# Substitutions in a minibinder for an AraC/XylS-type domain

The target is an HTH araC/xylS-type domain-containing protein from Bacillales, and the binder is a 94-residue minibinder.

Target sequence: MNEIDQLAGRLPESLTVTVTHAQLRSGFPGWNRTELAPSFNRLYFIAEGEGSVIINGETYYPRPGQLMIMPAGSSQTTFTNPENPYTRYFCHFDAQVGEWPLFHASSKLYISDAGNPEEVQATFEELIHQFQSGGPFAGLRMQACLLNLLACCLEEGGYHDYLKDYMQFTERNKLNDVLRYIQEHLHEPIEIETLADLVHLHPNYFIPYFKKIMGVTPMHYVQRKRMEEAKRLLTYTDDSIADIADRLGMQLAHFSRQFKSHAGISPTAYRACTR

Starting binder sequence: MELTPEKEKLFEEQGPYLDGFVNWLLKKSKKMSVEDAAKDFLDRYYEEKEEDISEEDKKEKKKKISAGLRALKEDPSPENRRNLKITILLQVYT

Predicted structure:
Amino acid sequence: MNEIDQLAGRLPESLTVTVTHAQLRSGFPGWNRTELAPSFNRLYFIAEGEGSVIINGETYYPRPGQLMIMPAGSSQTTFTNPENPYTRYFCHFDAQVGEWPLFHASSKLYISDAGNPEEVQATFEELIHQFQSGGPFAGLRMQACLLNLLACCLEEGGYHDYLKDYMQFTERNKLNDVLRYIQEHLHEPIEIETLADLVHLHPNYFIPYFKKIMGVTPMHYVQRKRMEEAKRLLTYTDDSIADIADRLGMQLAHFSRQFKSHAGISPTAYRACTR
Amino acid sequence: MELTPEKEKLFEEQGPYLDGFVNWLLKKSKKMSVEDAAKDFLDRYYEEKEEDISEEDKKEKKKKISAGLRALKEDPSPENRRNLKITILLQVYT
């Protein structure tokens, strides 16, 4: 058994996924847009139509029956043929293996045949249904759908090469020092200049580099980690909401808005639910 | 109406999309009023662009597109089709 098959088998141990949006878009001639570096991944299933996409300067021609992943942090331009426009299922999602995104902007775009297009379409329909009107377990059902779709992409798209490159990339990446510093200093002000110095880059180069690899800016990453730490403090301490905000370097009103955006409920409500 | 050289170049470059938009509007107007078809088009256009637009601005664009669509439905001439394409260009391509 090689290391890559062992890594694939262990993905469930450390892989976390979240669906943040899911929709069907039937053939409209105006799907023609550019987005420079979204902070989330997109997964598409092409049901009908034709056109092209440009991802980080390379052109692809997705066709009906194919799945496509557009990683966070990538430059994306879409074109549809107005005489035969794309009908597509899609979702916005996050996928992390430990501290690292599973898909990053410097990795190759994954276009793969669906294997069984009818089953893939049914999975997307269930995903969309749960997103729009699911009950209390919609989150679990959406995660199950997304995990199934991602497995299809990896199996059909050549997972050995992708995971090998991924493992080498994450082990050797200078950002490991930056991520460690952020984790160790969440309770203090964190300056971009300090982070950039850890990898010997000017801030003007550091910010785009970090976003290309991690899918979000350094500032967004820090705030995300602070929100996770806030959850822990709300659960396991008696610190006031104001004290937690102060410990995380945030004004109370800003903290409350960011926490509600992150967790879906206020800090006070979160504490009540977890005790 | 006369276009600036810059807008005329854009009109030519975007021709197939403008034709697609006119065809979308004509198809929708078979099932609903020209005003509702124009609203449907604008909703989809801004959804696909992932752009916000105020309801007031959308209402003004809807009025102009509705008028062009009505003229084209009443008289399907090349001139009226071109006029609607120009109207769409001016309203959504700014």

The structures and the outcomes described here are all computed; nobody has measured whether any of these designs binds.

## Methionine in place of Phe41

Phe41 sits on the binder's second helix, where its ring packs against the target's Phe28. If methionine went into the binder in its place, would the complex with the target be more or less stable?

Result: Less stable, by prediction, and the parent sequence stays as it was. Met41 still packs on the target's Phe28, and the binder's Trp24 picks up a contact with Pro29. The likely cost is the aromatic ring: methionine is greasy too, but it cannot offer a flat face to another aromatic side chain.

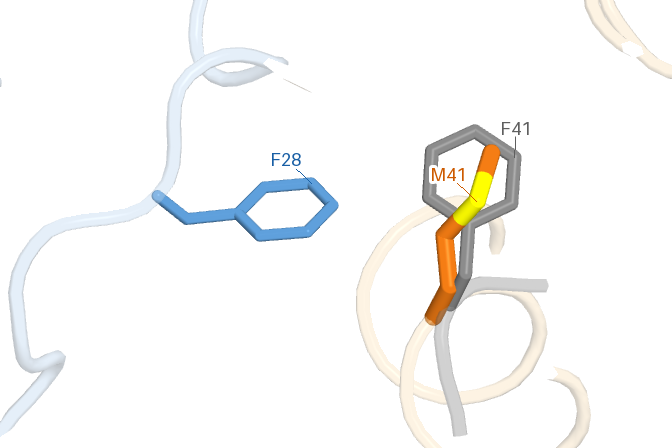
Methionine in place of the binder's Phe41, with the old side chain in gray, the new one in orange and the target's Phe28 in blue. Each close-up shows one of several predicted models, with close polar atoms joined by dashes; the discussion ignores those that don't recur across predictions.

## Arginine in place of Tyr17, leucine in place of Lys49

Tyr17, on the first helix, packs on the target's Asn32 and Pro82 and hydrogen-bonds to the backbone of Thr80. Lys49, near the end of the second helix, hydrogen-bonds to the backbone of Asn32. Does the variant with both substitutions retain less affinity for the target than the parent sequence?

Result: Yes, it is predicted to retain far less, so neither substitution is kept. The model no longer settles on a way for the two proteins to dock, so there are no new contacts to read. Leucine cannot make the hydrogen bond that Lys49 made, and arginine swaps an aromatic ring for a charge, but this candidate cannot say which change matters more.

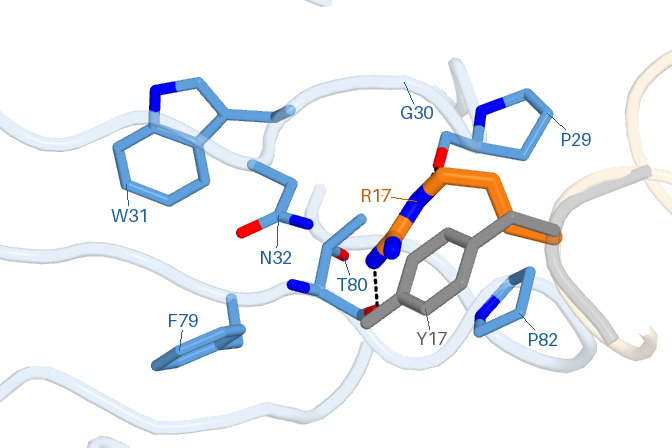
Arginine in place of the binder's Tyr17, near the target's Pro29, Gly30, Trp31, Asn32, Phe79, Thr80 and Pro82.

## Leucine in place of Phe41, serine in place of Arg44

Both residues are on the second helix. Phe41 packs on the target's Phe28. Arg44 also packs there and hydrogen-bonds to the backbone of Ser26, but it lies close to the target's Arg25, a like charge. Weaker or stronger: the binder with both substitutions?

Result: Weaker, by prediction, and the parent sequence is unchanged. Leu41 hardly reaches Phe28. Ser44 still packs on Phe28 and gains a hydrogen bond to Arg25, while the binder's Glu48 gains a salt bridge to the same arginine. Those gains do not make up the difference. The lost aromatic packing at position 41 is a plausible cause, in line with the methionine candidate, though the pair was tested together.

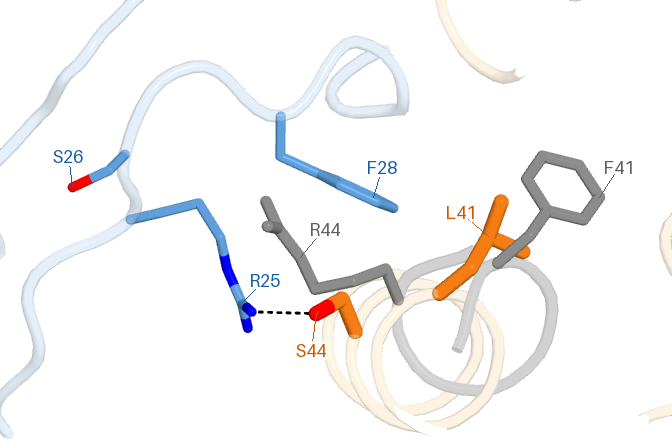
Leucine in place of Phe41 and serine in place of Arg44 on the binder, beside the target's Arg25, Ser26 and Phe28.

## Threonine in place of Arg44, tryptophan in place of Tyr45

Arg44 has the contacts just described, including the nearby like charge of the target's Arg25. Its neighbor Tyr45 packs on the target's Phe28. Does making both substitutions help or hurt?

Result: Helps, by prediction, and both substitutions are carried into a new parent sequence. Thr44 packs on Arg25 and Phe28, and Trp45 keeps the contact with Phe28. Elsewhere, the binder's Tyr17 now hydrogen-bonds to Asn32 and Glu47 to His21. Removing a positive charge from beside Arg25 probably contributes, but the two substitutions cannot be separated here.

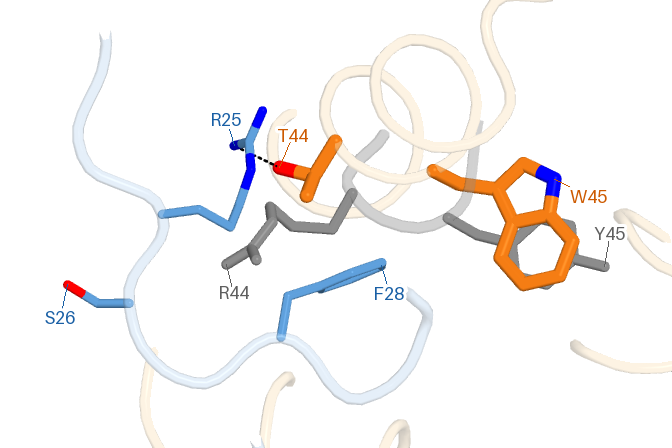
Threonine in place of Arg44 and tryptophan in place of Tyr45 on the binder, beside the target's Arg25, Ser26 and Phe28.

## Tryptophan in place of Glu48, asparagine in place of Glu50

In the new parent sequence, Glu48 on the second helix forms salt bridges with the target's Arg25, Arg33 and Arg88. Glu50, in the loop that follows, pairs with Arg33 and Arg42. What does replacing both do to the strength of the complex?

Result: Weakens it greatly, by prediction, and both glutamates stay. No dependable docked arrangement comes out of the model. Two negative charges have been taken away from a cluster of arginines, which probably explains much of the loss, though not how it divides between the two positions.

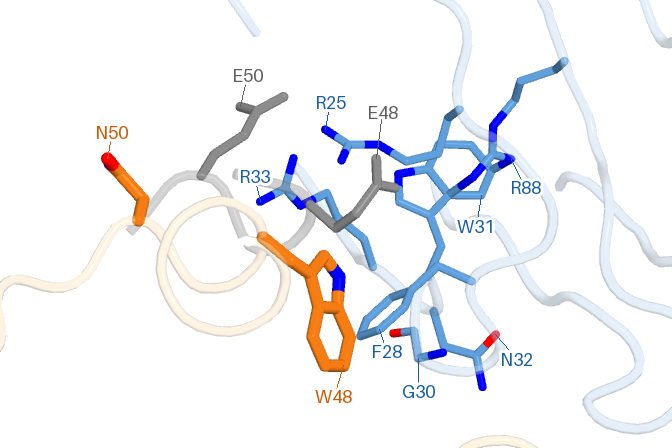
Tryptophan in place of Glu48 and asparagine in place of Glu50 on the binder, near the target's Arg25, Phe28, Gly30, Trp31, Asn32, Arg33 and Arg88.

## Lysine in place of Tyr17, threonine in place of Glu50

Tyr17 now packs on the target's Asn32 and Pro82 and hydrogen-bonds to Asn32. Glu50 still holds its salt bridges with Arg33 and Arg42. What verdict would you give this pair of substitutions for binding the target?

Result: Strongly unfavourable; predicted binding goes down a long way, and the parent sequence stands. Again the model finds no reliable pose. Lysine lacks the ring that rested on Pro82, and threonine has no charge to offer the arginines. Either loss could matter, and the candidate does not isolate them.

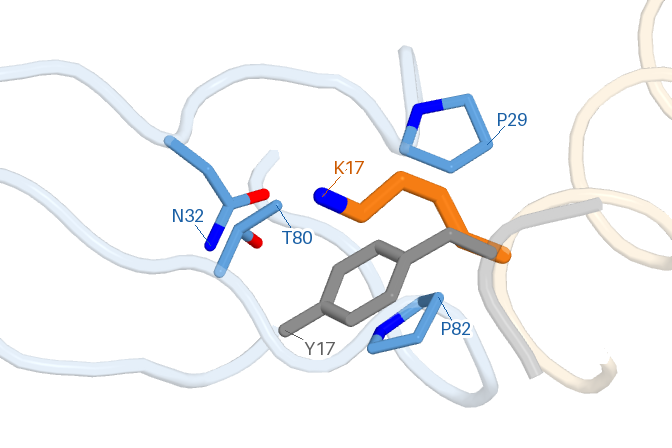
Lysine in place of the binder's Tyr17, near the target's Pro29, Asn32, Thr80 and Pro82.

## Glycine in place of Tyr17, proline in place of Gly20

Tyr17 has the same contacts as before. Gly20, one turn further along the first helix, only grazes the target's Pro29 and Pro82. If both substitutions went into the binder, would the complex with the target be more or less stable?

Result: Much less stable, by prediction, so both are dropped. Gly17 has almost no contact left, just a brush with Pro82. Pro20 does pack on Pro29 and Pro82, without rescuing the design. Glycine has no side chain to replace the tyrosine's, and proline tends to disturb a helix; either or both may be at work.

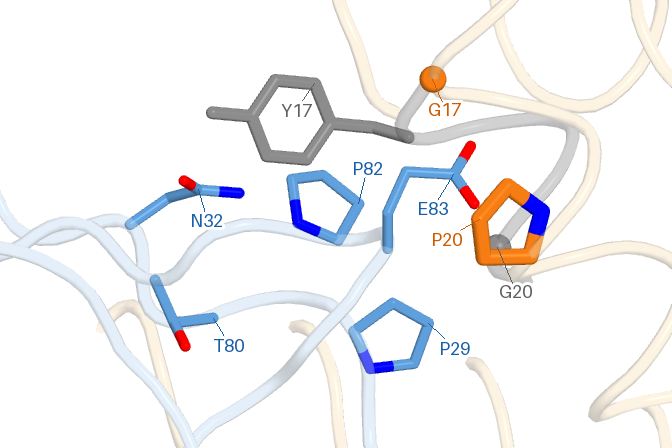
Glycine in place of Tyr17 and proline in place of Gly20 on the binder, near the target's Pro29, Asn32, Thr80, Pro82 and Glu83.

## Isoleucine in place of Pro16, aspartate in place of Tyr17

Pro16, early in the first helix, packs on the target's Pro82, right beside Tyr17 and its contacts with Asn32 and Pro82. Does this double variant retain less affinity for the target than the parent sequence?

Result: Yes, far less is predicted, and nothing is carried forward. Ile16 makes no lasting contact, and Asp17 only skims Pro29 and Pro82. The binder's Phe21 loses its packing on Phe28, and Glu50 its salt bridge with Arg33. A short, charged aspartate is a poor partner for prolines, a likely part of the problem.

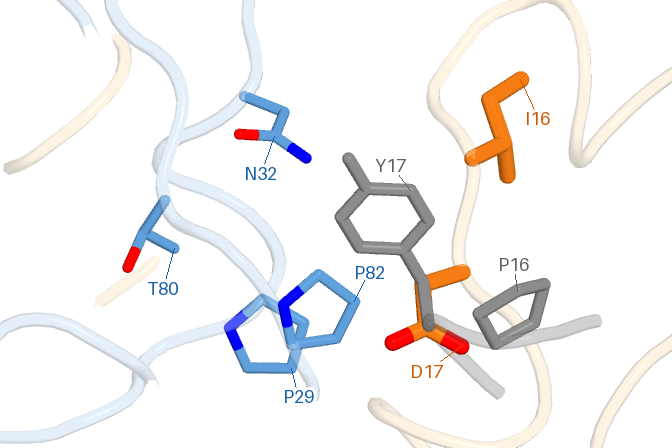
Isoleucine in place of Pro16 and aspartate in place of Tyr17 on the binder, near the target's Pro29, Asn32, Thr80 and Pro82.

## Tyrosine in place of Glu48

Here Glu48 changes alone. It has salt bridges with the target's Arg25, Arg33 and Arg88, packs on Arg25 and Phe28, and its backbone hydrogen-bonds to Arg33. Weaker or stronger: the binder with tyrosine there?

Result: Much weaker, by prediction, and Glu48 stays. Tyr48 packs on the target's Phe28 and Trp31, but every salt bridge from this position is gone. The binder's Lys49 also loses its hydrogen bond to the backbone of Asn32. Aromatic packing apparently cannot stand in for a negative charge among arginines.

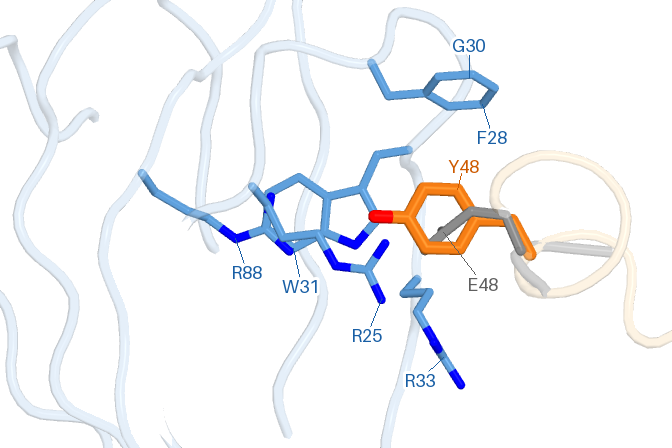
Tyrosine in place of the binder's Glu48, with the old binder laid onto the new pose, near the target's Arg25, Phe28, Gly30, Trp31, Arg33 and Arg88.

## Leucine in place of Glu50

Glu50, in the loop after the second helix, forms salt bridges with the target's Arg33 and Arg42. Does leucine there help or hurt?

Result: Helps, by prediction, and leucine joins the parent sequence. Leu50 gives up both salt bridges and packs on the target's Leu36, Pro38 and Phe40 instead. The binder's Gln14 gains a hydrogen bond to Arg33. A greasy side chain meeting a greasy patch is the likely reason.

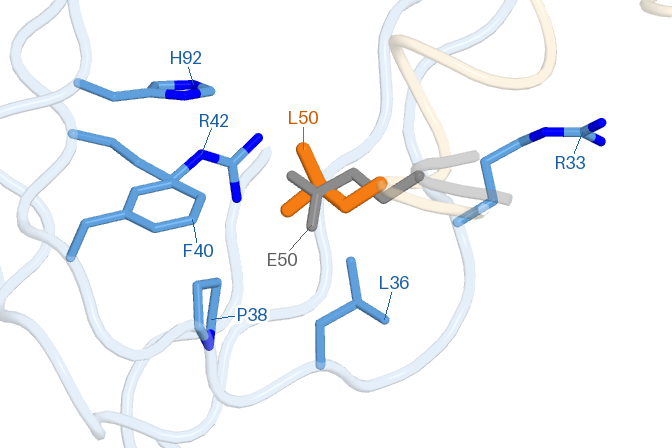
Leucine in place of the binder's Glu50, near the target's Arg33, Leu36, Pro38, Phe40, Arg42 and His92.

## Proline in place of Lys49

Lys49 hydrogen-bonds to the backbone of the target's Asn32 and packs on that residue, despite sitting near the like charge of Arg33. What does proline do to the strength of the complex?

Result: Weakens it severely, by prediction, and Lys49 stays. The whole pose shifts: Pro49 lands on His21 and His92, and the binder's Gln14 loses its hydrogen bond to Arg33. Proline cannot replace lysine's hydrogen bond, and it fits poorly within a helix, so both effects may contribute.

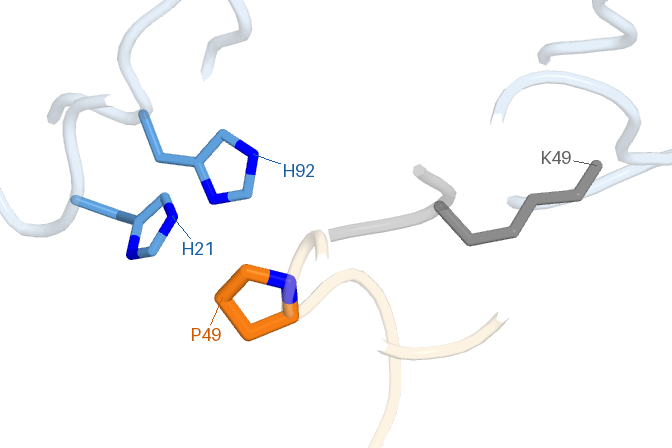
Proline in place of the binder's Lys49, with the old binder laid onto the new pose, near the target's His21 and His92.

## Arginine in place of Trp24 and of Lys49

Trp24, on the first helix, packs on the target's Phe28 and Pro29. Lys49 has the contacts just described. What verdict would you give two arginines for binding the target?

Result: Strongly unfavourable; predicted binding falls sharply, and the parent sequence holds. Arg49 keeps the hydrogen bond to the backbone of Asn32. Arg24 still packs on Phe28 and hydrogen-bonds to the backbone of Ser26 and Gly27, but it loses Pro29 and sits close to Arg25. That like charge, plus the missing aromatic ring, makes position 24 the likelier culprit, though not a proven one.

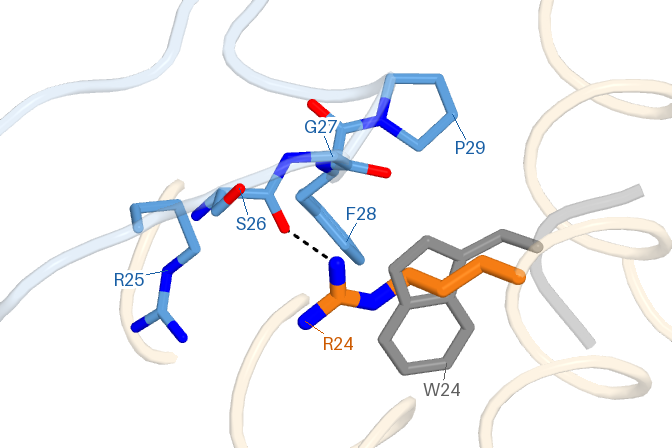
Arginine in place of the binder's Trp24, near the target's Arg25, Ser26, Gly27, Phe28 and Pro29.

## Alanine in place of Trp45

In the current parent sequence, Trp45 makes only slight contact with the target's Phe28 and Arg33. If alanine replaced it, would the complex with the target be more or less stable?

Result: Much less stable, by prediction, and Trp45 is kept. Ala45 makes a backbone hydrogen bond to Arg33, but the binder's Glu48 loses its salt bridge with Arg25. So small a direct contact does not explain so large a drop; the tryptophan's bulk may help hold its neighbors in place.

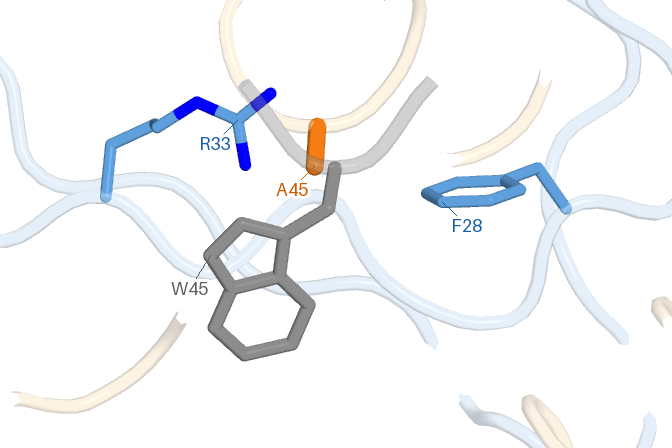
Alanine in place of the binder's Trp45, near the target's Phe28 and Arg33.

## Leucine in place of Tyr17, aspartate in place of Glu48

Tyr17 packs on the target's Pro29, Arg33 and Pro82 and hydrogen-bonds to the backbone of Thr80. Glu48 forms salt bridges with Arg25 and Arg88. Does this variant retain less affinity for the target than the parent sequence?

Result: Yes, less is predicted, and both original residues stay. Leu17 keeps the two prolines but loses the hydrogen bond. Asp48 keeps Arg88 but loses Arg25, probably because its side chain is shorter. Which loss counts for more is left open.

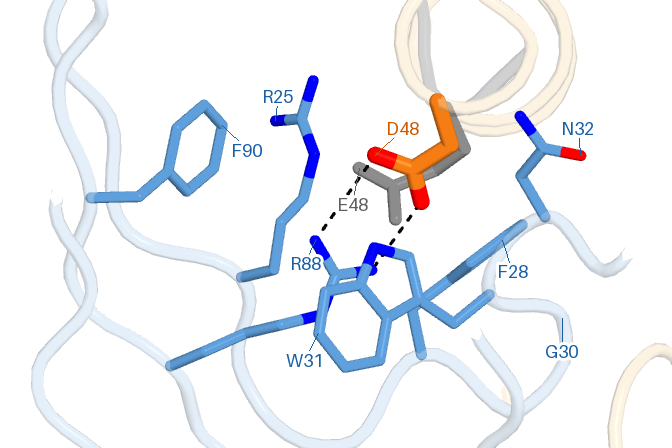
Aspartate in place of the binder's Glu48, near the target's Arg25, Phe28, Gly30, Trp31, Asn32, Arg88 and Phe90.

## The best design

The best design carries threonine at 44, tryptophan at 45 and leucine at 50, and is predicted to be far better than the starting one.

Final binder sequence: MELTPEKEKLFEEQGPYLDGFVNWLLKKSKKMSVEDAAKDFLDTWYEEKLEDISEEDKKEKKKKISAGLRALKEDPSPENRRNLKITILLQVYT

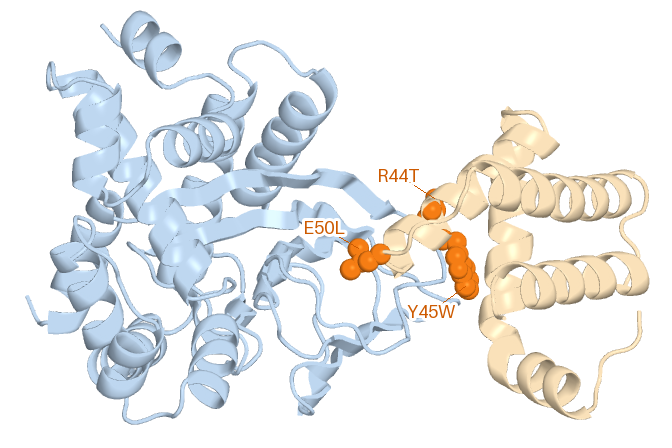
The whole final complex, with the target in pale blue, the binder in pale orange and the side chains that differ from the start as orange spheres.

## What this target wants from a binder

The predictions favor aromatic side chains around the target's Phe28. Phe41 is the clearest case, since methionine alone costs binding there. Trp24 looks similar, but was only tested alongside another change. Trp45 matters more than its few contacts suggest.

Position 17 favors tyrosine, which combines a ring for the prolines with a hydrogen-bonding group. Arginine, lysine, glycine, aspartate and leucine all came out worse, though always with a second substitution.

Position 48 favors glutamate, facing Arg25 and Arg88: tyrosine fails there on its own, and the shorter aspartate did no better in a pair. Position 49 favors a side chain that can hydrogen-bond to the backbone of Asn32, and proline is best avoided. At position 50, greasy leucine beats even a glutamate with two salt bridges, so a charge match is not always the best choice near arginines.

Finally, the predictions advise against placing positive charge beside the target's Arg25. The evidence at positions 24 and 44 points that way, but both rest on paired substitutions.